Researcher: How does an antibody grip a largely helical surface where oily side chains lie right beside charged ones? That is the problem posed by this site on a DUF3567 family protein from Betaproteobacteria.

The target sequence is: MNLVYVSPQYQVVEYAGERGGFELINRQLGVGTYLRGEMADKFRRSLSDVFQEEPTEELVDEFLGNFDELMRQPAVFH

The starting antibody Fv is: VH: QVQLQESGPGLVKPSETLSLTCAVSGHSIGIVDFWGWIRQPPGRGLEWIGSIFGREFAFTNPSLKSRATISVDTSKNQFSLKLNSVTAADTAVYYCARAISLISKREYWGQGTLVTVSS VL: DIQLTQSPSFLSASVGDRVTIICRASQGILSSLAWYQQKPGKAPKLLIYAASSLQSGVPSRFSGSGSGTEFTLTISSLQPEDFATYYCQQYYVLPRTFGQGTKVEIK

The predicted pose of the binder on its target:
Amino acid sequence: MNLVYVSPQYQVVEYAGERGGFELINRQLGVGTYLRGEMADKFRRSLSDVFQEEPTEELVDEFLGNFDELMRQPAVFH
Amino acid sequence: QVQLQESGPGLVKPSETLSLTCAVSGHSIGIVDFWGWIRQPPGRGLEWIGSIFGREFAFTNPSLKSRATISVDTSKNQFSLKLNSVTAADTAVYYCARAISLISKREYWGQGTLVTVSS
Amino acid sequence: DIQLTQSPSFLSASVGDRVTIICRASQGILSSLAWYQQKPGKAPKLLIYAASSLQSGVPSRFSGSGSGTEFTLTISSLQPEDFATYYCQQYYVLPRTFGQGTKVEIK
């Protein structure tokens, strides 16, 4: 479990292991989604690209906001 | 000023592939932008074909049964739509757009291009 | 998929009238609802986002309200340039969907 990013609006947690992936959370709405497999691989590459360019909170939140239409499950905190 | 312009053949034969390109000017396509394709059959309503962001996150309308492919070419500052195995039902005005999201309110549309599917 | 149903599908009105268009969603979409105006031969134009937020450059006679499953677009005093077709669109969950449209015609 690795906290990759947190803002007032979003949280990203990376999980390692055989079925690892990314948990994306909209903190304001208390909902999220889990990316695994090919989607997690794409997300890791895209997130790496975002962080290479002196990311601001605004830039990262705009990127994560594109996933809001997938964040429709109650957030699970383990 | 950001401008979007659709281009591609206006006539496509049944069973062939419809291919369209949206050229973006006044803005470089980046990792955060949300790009979409929308169509409107003549005299009919609007249908969201699909969207792409982050170069690799493409989502298409299930109603198109995986016939649609959306891609980005950042070197040309363009994004594209391919629609396989077209029929007369695919005749429509096709729009490209930079669309809003929960976070972003930036929105721009192309002028639209009519694509007719006919023998 | 979330189905959006607009009421009415057609509306005749005079300049100066108050116009109300309703959009009903098949399931809750919170406030992730946009309103578009489209004139013949033109691309749709965004009027309202987030159910009630007015897009920059849109006249204040346009307003939106609602949340969950029922949403309203109101034009407080109809102007000649407002004769068009109006669409609601949800962006709550993929795929994005549009309502069938409401054509506002001159009486």
């Amino acid at each position: 479990m690795n906290l990759v990013y947190v803002s007032p609006q979003y949280q990203v947690v990376e999980y390692a292991g055989e079925r690892g992936g990314f948990e994306l959370i909209n903190r304001q709405l208390g909902v999220g989604t889990y990316l695994r497999g090919e989607m997690a691989d794409k997300f890791r590459r895209s997130l790496s690209d975002v962080f290479q360019e002196e990311p601001t909170e605004e830039l990262v939140d705009e990127f994560l906001g594109n996933f809001d239409e997938l964040m429709r499950q109650p957030a699970v905190f383990h | 000023q950001v401008q979007l312009q659709e281009s591609g053949p206006g006539l496509v034969k049944p069973s062939e592939t419809l291919s369209l390109t949206c050229a973006v000017s006044g803005h470089s396509i980046g990792i955060v932008d949300f790009w979409g394709w929308i169509r409107q059959p003549p005299g009919r309503g609007l249908e969201w074909i699909g969207s792409i962001f982050g170069r690799e996150f493409a989502f298409t309308n299930p109603s198109l049964k995986s016939r649609a492919t959306i891609s980005v070419d950042t070197s040309k500052n363009q994004f594209s739509l391919k629609l396989n195995s077209v029929t007369a039902a695919d005749t429509a005005v096709y729009y490209c757009a930079r669309a809003i999201s929960l976070i972003s309110k930036r929105e721009y549309w192309g002028q639209g291009t009519l694509v007719t599917v006919s023998s | 998929d979330i189905q959006l149903t607009q009421s009415p599908s057609f509306l005749s009105a005079s300049v100066g009238d108050r116009v109300t268009i309703i959009c009903r969603a098949s399931q809750g979409i919170l406030s992730s609802l946009a309103w578009y105006q489209q004139k013949p031969g033109k691309a749709p134009k965004l009027l309202i986002y987030a159910a009630s937020s007015l897009q920059s450059g849109v006249p204040s006679r346009f307003s939106g309200s609602g949340s969950g499953t029922e949403f309203t677009l109101t034009i407080s005093s109809l102007q000649p340039e407002d004769f068009a077709t109006y669409y609601c669109q949800q962006y709550y969950v993929l795929p994005r969907t549009f309502g069938q449209g409401t054509k506002v015609e001159i009486k």

Modeller: Every structure and binding effect here is a computational prediction, with no experimental measurement behind it. Numbering runs sequentially along each chain. I call antibody residues heavy or light, and all others belong to the target.

At the start, heavy Ile31, Val32, Phe53 and Phe57 cover a helical patch that includes Phe43, Val50, Phe63 and Phe67. Heavy Glu56 pairs with Arg45, and light Arg96 with Glu69.

Researcher: Take light Leu94 to Phe, in CDR-L3. How does that mutant compare?

Modeller: It ranks level with the starting design. Leucine rests against Glu69, and the larger ring reaches Leu70 as well, but the added contact brings no clear predicted benefit. The starting design remains the current lead.

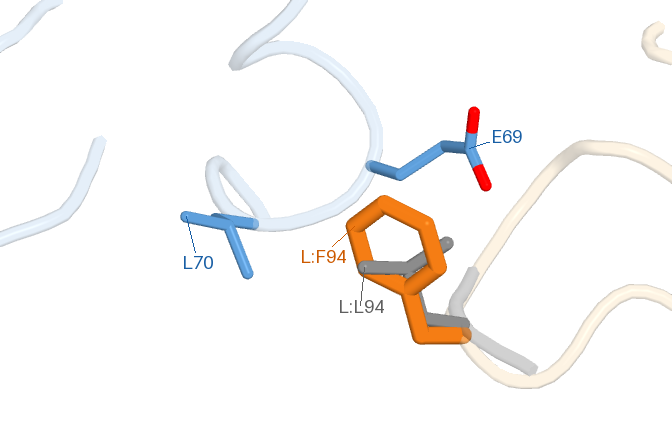
Light Leu94 to Phe beside Glu69 and Leu70, with the old side chain gray, the new one orange and target residues blue. Here and below, any dashes link polar atoms that lie close in one sampled model; only those that persist from model to model count as bonds in the text.

Researcher: What about heavy Gly54 to Ala, in CDR-H2?

Modeller: That mutant outperforms the start in silico and becomes the current lead. Glycine only grazes Ser46, whereas alanine makes a backbone hydrogen bond to it and nestles against Phe63 and Phe67. The methyl group probably fills a small hydrophobic gap, and it may steady the loop too. Elsewhere, heavy Ser104 gains a hydrogen bond to Glu62, while heavy Phe59 loses touch with Met39.

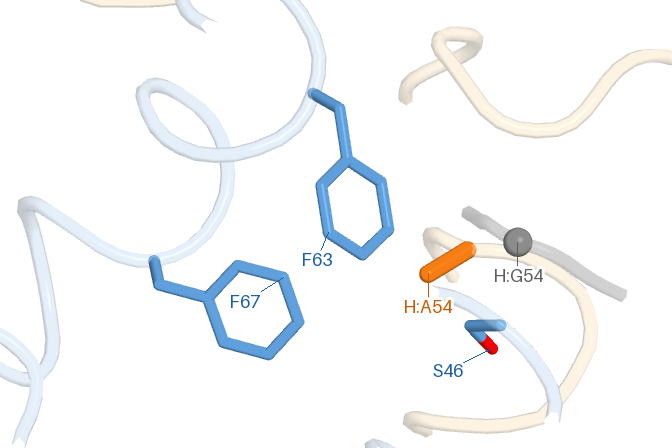
Heavy Gly54 to Ala, with target Ser46, Phe63 and Phe67.

Researcher: And heavy Ser104 to Gly, in CDR-H3?

Modeller: Computed binding goes down, so serine stays. It lies against Glu62 and hydrogen-bonds to it, while glycine makes no lasting contact. The salt bridge from heavy Arg106 to Glu62 also goes, as does the hydrogen bond from heavy Ala54 to Ser46. I infer that the serine helps organize the polar contacts around Glu62.

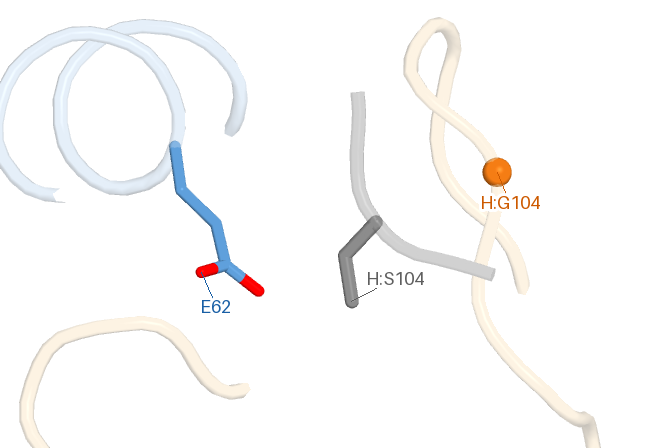
Heavy Ser104 to Gly, with target Glu62.

Researcher: How does light Tyr92 to Glu fare, in CDR-L3?

Modeller: It underperforms the current lead in silico by a wide margin and is dropped. Tyrosine lies against Arg72, on a target strand, and hydrogen-bonds to it through the backbone. Glutamate keeps both interactions and adds a salt bridge, and light Val93 also meets Arg72. However, heavy Ser104 lets go of Glu62.

The local contacts don't explain so large a fall. Perhaps an aromatic ring suits the arginine better, or the new charge is costly near an acidic stretch of the target.

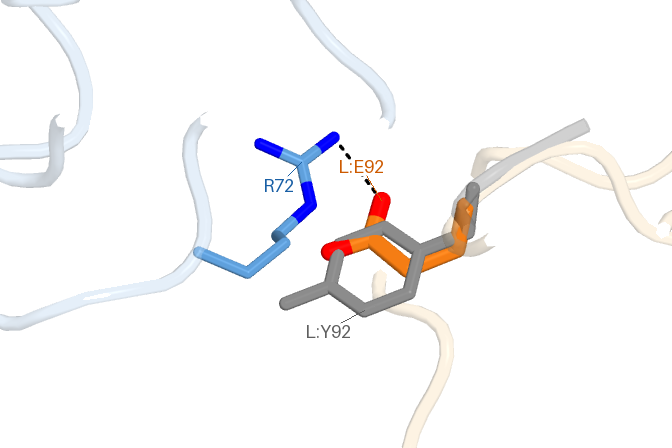
Light Tyr92 to Glu, with target Arg72.

Researcher: What happens with heavy Ser101 to Phe, in CDR-H3?

Modeller: The swap is computed to be strongly unfavorable, and serine is kept. It just brushes Gly65 and Asn66, and phenylalanine finds no stable contact at all. Heavy Phe59 regains Met39, but heavy Arg98 loses its salt bridge to Glu62, and heavy Ala54 loses Ser46 and Phe63. The ring may be too bulky here, shifting the neighboring loops out of place.

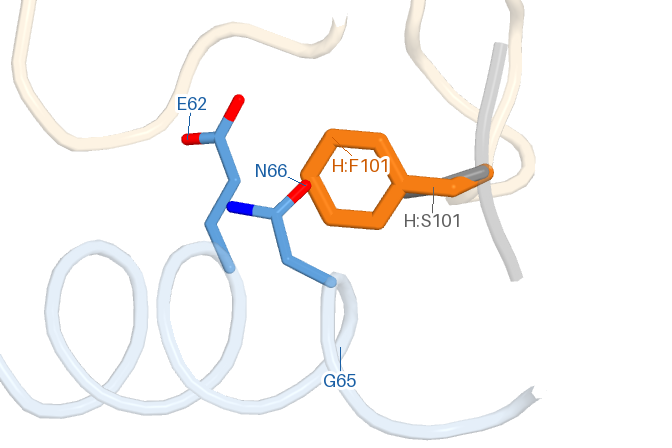
Heavy Ser101 to Phe, with target Glu62, Gly65 and Asn66.

Researcher: Consider heavy Arg55 to His, in CDR-H2.

Modeller: Computed binding is essentially unchanged, so the current lead stands. Arginine forms a salt bridge with Asp49, and histidine has no persistent contact. Meanwhile heavy Phe59 touches Met39 and light Val93 touches Arg72. Either those gains compensate, or the bridge is worth little, as is common where water competes for the charges.

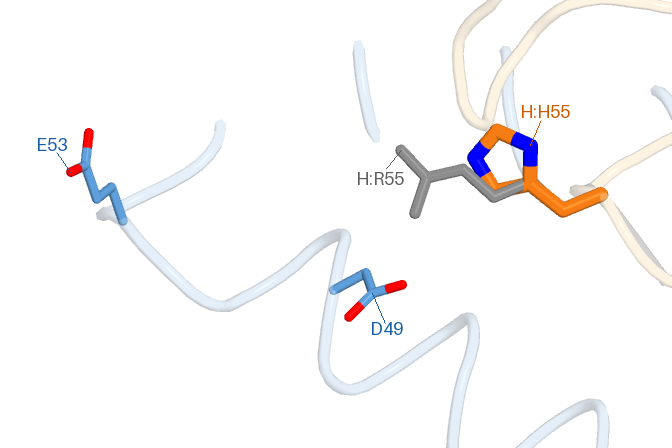
Heavy Arg55 to His, with target Asp49 and Glu53.

Researcher: What does heavy Val32 to Asp do, in CDR-H1?

Modeller: It is predicted to destabilize the complex and is not kept. Valine fits against Leu59, Glu62 and Phe63, with a backbone hydrogen bond to Asn66. Aspartate retains only the contact with Glu62, putting like charges together. Heavy Arg98 and Ser104 lose their bonds to that glutamate, and heavy Ile103 slips off Tyr10. Lost hydrophobic packing and repulsion probably both contribute.

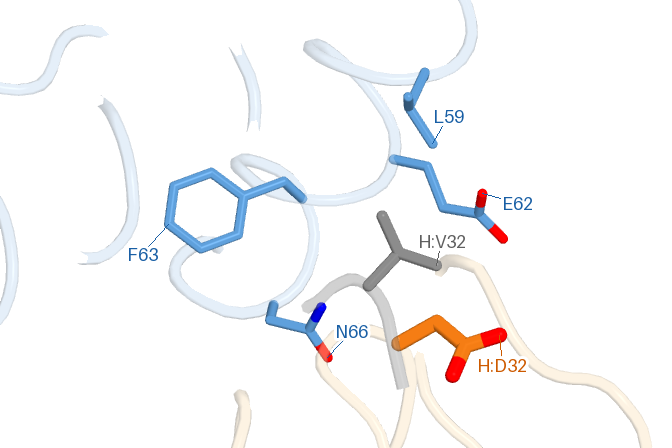
Heavy Val32 to Asp, with target Leu59, Glu62, Phe63 and Asn66.

Researcher: Suppose light Leu94 to Phe is made again, now alongside heavy Ala54?

Modeller: This time it ranks higher and becomes the current lead. As before, the ring keeps leucine's contact with Glu69 and extends to Leu70, and now light Val93 also settles against Arg72. The local change is the same as in the earlier mutant, so it can't explain the different outcome alone. The benefit may depend on how the rest of the antibody sits.

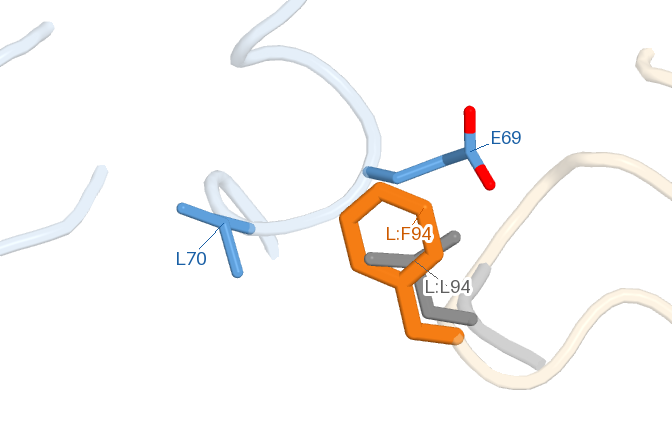
Light Leu94 to Phe, with target Glu69 and Leu70.

Researcher: How about heavy Phe34 to Lys, in CDR-H1?

Modeller: Computed binding goes up, and this mutant takes over as the current lead. Phenylalanine simply rests on Asn66. Lysine preserves that contact, hydrogen-bonds to the Asn66 backbone and forms a salt bridge with Glu69. Heavy Arg55 also draws in against Asp49. A flexible chain with a positive tip seems a better match than a ring for this polar, acidic spot.

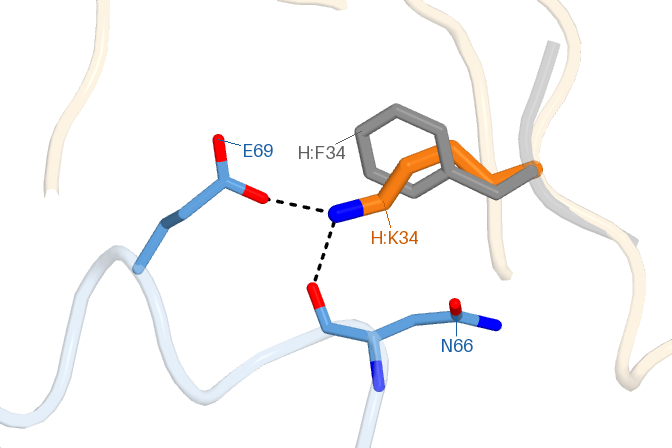
Heavy Phe34 to Lys, with target Asn66 and Glu69.

Researcher: And heavy Ile103 to Val, in CDR-H3?

Modeller: The two rank about equally, and isoleucine stays. It spans Gln9, Tyr10, Asp61, Glu62 and Gly65. The shorter valine gives up only Gln9, on a target loop, which suggests that contact matters little.

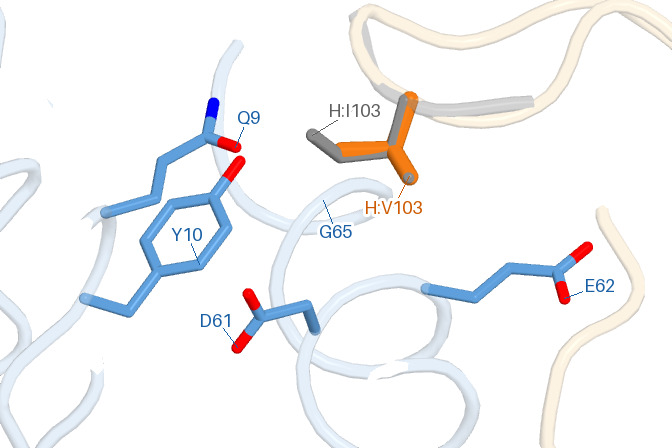
Heavy Ile103 to Val, with target Gln9, Tyr10, Asp61, Glu62 and Gly65.

Researcher: Next door, what about heavy Leu102 to Phe?

Modeller: It is computed to be neutral, so the current lead is unchanged. Leucine leans on Asp68, and phenylalanine also reaches Leu29 in a target loop. There appears to be room for a ring, but no clear reward for it.

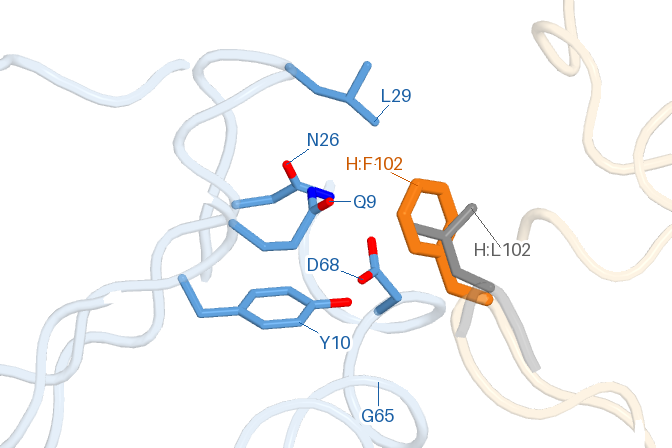
Heavy Leu102 to Phe, with surrounding target residues including Leu29 and Asp68.

Researcher: How does heavy Glu56 to Gln compare, in CDR-H2?

Modeller: It ranks lower in the predictions, and glutamate is retained. Glutamate lies along Lys42 and forms a salt bridge with Arg45. Glutamine stays against Lys42 and makes hydrogen bonds with it and Ser46, but the bridge is gone. Heavy Ala54 also loses Ser46 and Phe67, and heavy Arg55 packs less closely on Asp49. Since the shapes are so similar, the negative charge probably helps seat this loop beside the basic residues.

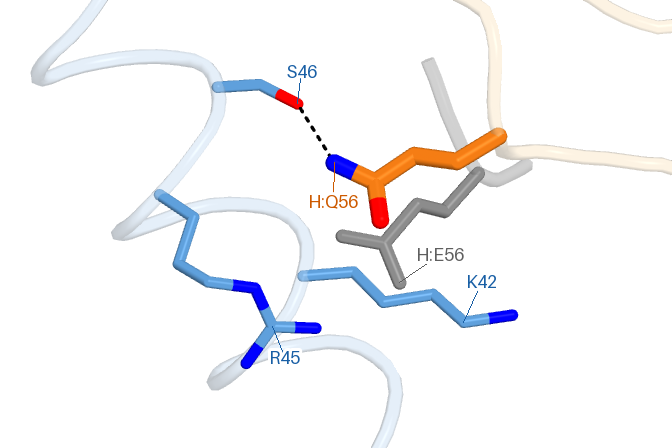
Heavy Glu56 to Gln, with target Lys42, Arg45 and Ser46.

Researcher: What of heavy Phe59 to Asp, in the same loop?

Modeller: That swap is computed to be unfavorable, so the ring stays. Phenylalanine covers Leu70, whereas aspartate abandons it and brings a negative charge close to Glu69. Light Arg96 moves against Glu69, but light Phe94 loses both Glu69 and Leu70, and heavy Arg55 loosens on Asp49. As at heavy position 32, the likely cost is exchanging hydrophobic contact for repulsion.

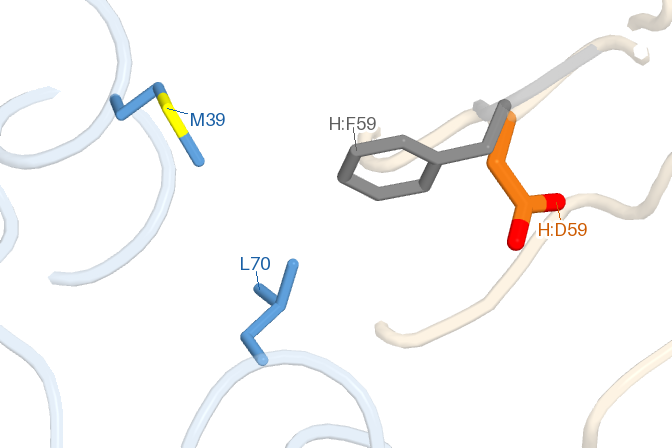
Heavy Phe59 to Asp, with target Met39 and Leu70.

Researcher: Back in CDR-H3, how does heavy Ile103 to Arg do?

Modeller: Computed binding holds about steady, and isoleucine again stays. Like valine, arginine loses Gln9 and keeps Tyr10, Asp61, Glu62 and Gly65. It forms no salt bridge despite the acids beside it. The position seems tolerant of differences in both size and charge.

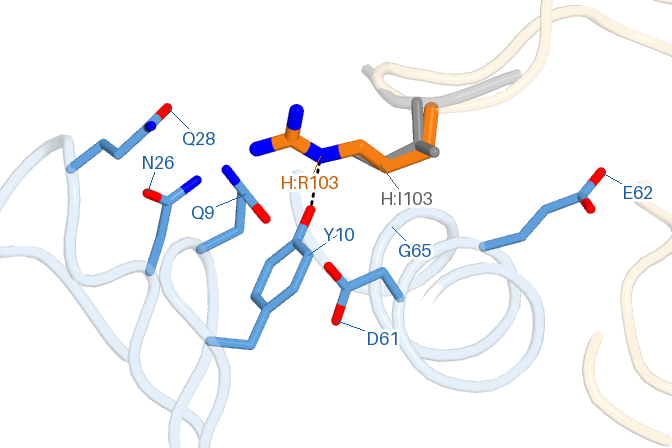
Heavy Ile103 to Arg, with surrounding target residues including Tyr10, Asp61, Glu62 and Gly65.

Researcher: And light Phe94 to His?

Modeller: It performs much like the current lead in silico and is not adopted. Histidine gives up Leu70 but stays against Glu69 and hydrogen-bonds to it, while light Arg96 packs onto Glu69 too. The polar gain may offset the hydrophobic loss, so reaching Leu70 from here does not look essential.

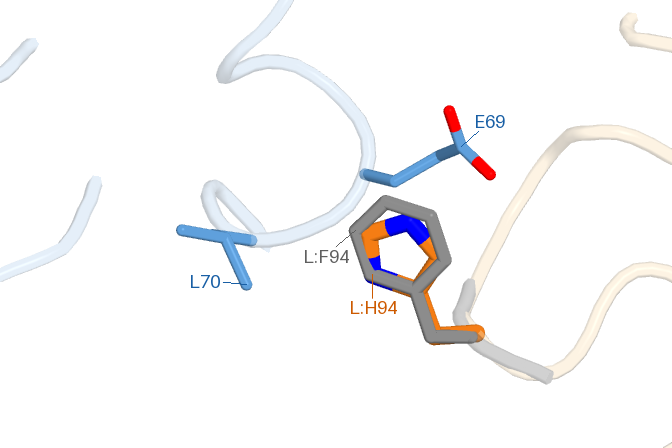
Light Phe94 to His, with target Glu69 and Leu70.

Researcher: Which design comes out best overall?

Modeller: The one combining heavy Gly54 to Ala, heavy Phe34 to Lys and light Leu94 to Phe. It far outperforms the start in silico, and its interface is predicted with confidence, though whether it really binds is unknown.

Its sequence is: VH: QVQLQESGPGLVKPSETLSLTCAVSGHSIGIVDKWGWIRQPPGRGLEWIGSIFAREFAFTNPSLKSRATISVDTSKNQFSLKLNSVTAADTAVYYCARAISLISKREYWGQGTLVTVSS VL: DIQLTQSPSFLSASVGDRVTIICRASQGILSSLAWYQQKPGKAPKLLIYAASSLQSGVPSRFSGSGSGTEFTLTISSLQPEDFATYYCQQYYVFPRTFGQGTKVEIK

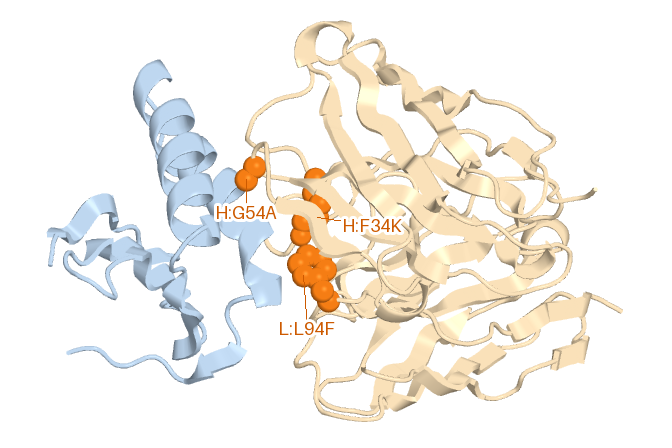
The whole final complex, with the target pale blue, the antibody pale orange and the side chains that differ from the start as orange spheres.

Researcher: So what does this target want from a binder?

Modeller: The predictions favor nonpolar cover for its helical patch: heavy Val32 against Leu59 and Phe63, a small alanine at heavy 54 against Phe63 and Phe67, and heavy Phe59 on Leu70. Heavy Ile31, Phe53 and Phe57 share that patch, though their importance is untested.

Around it, they favor well-placed polar partners. Heavy Lys34 and light Arg96 meet Glu69, heavy Ser104 joins heavy Arg98 and Arg106 at Glu62, and heavy Glu56 faces Arg45. Tyrosine is preferred to glutamate at light 92, and either phenylalanine or histidine suits light 94 in the final setting. Heavy 55, 102 and 103 look more permissive.

They disfavor acids near Glu62 or Glu69, a bulky ring at heavy 101, and removing the serine side chain at heavy 104 or the charge at heavy 56. An extra contact, even a salt bridge, is no assurance of better predicted binding, so judge each swap by what happens across the whole interface.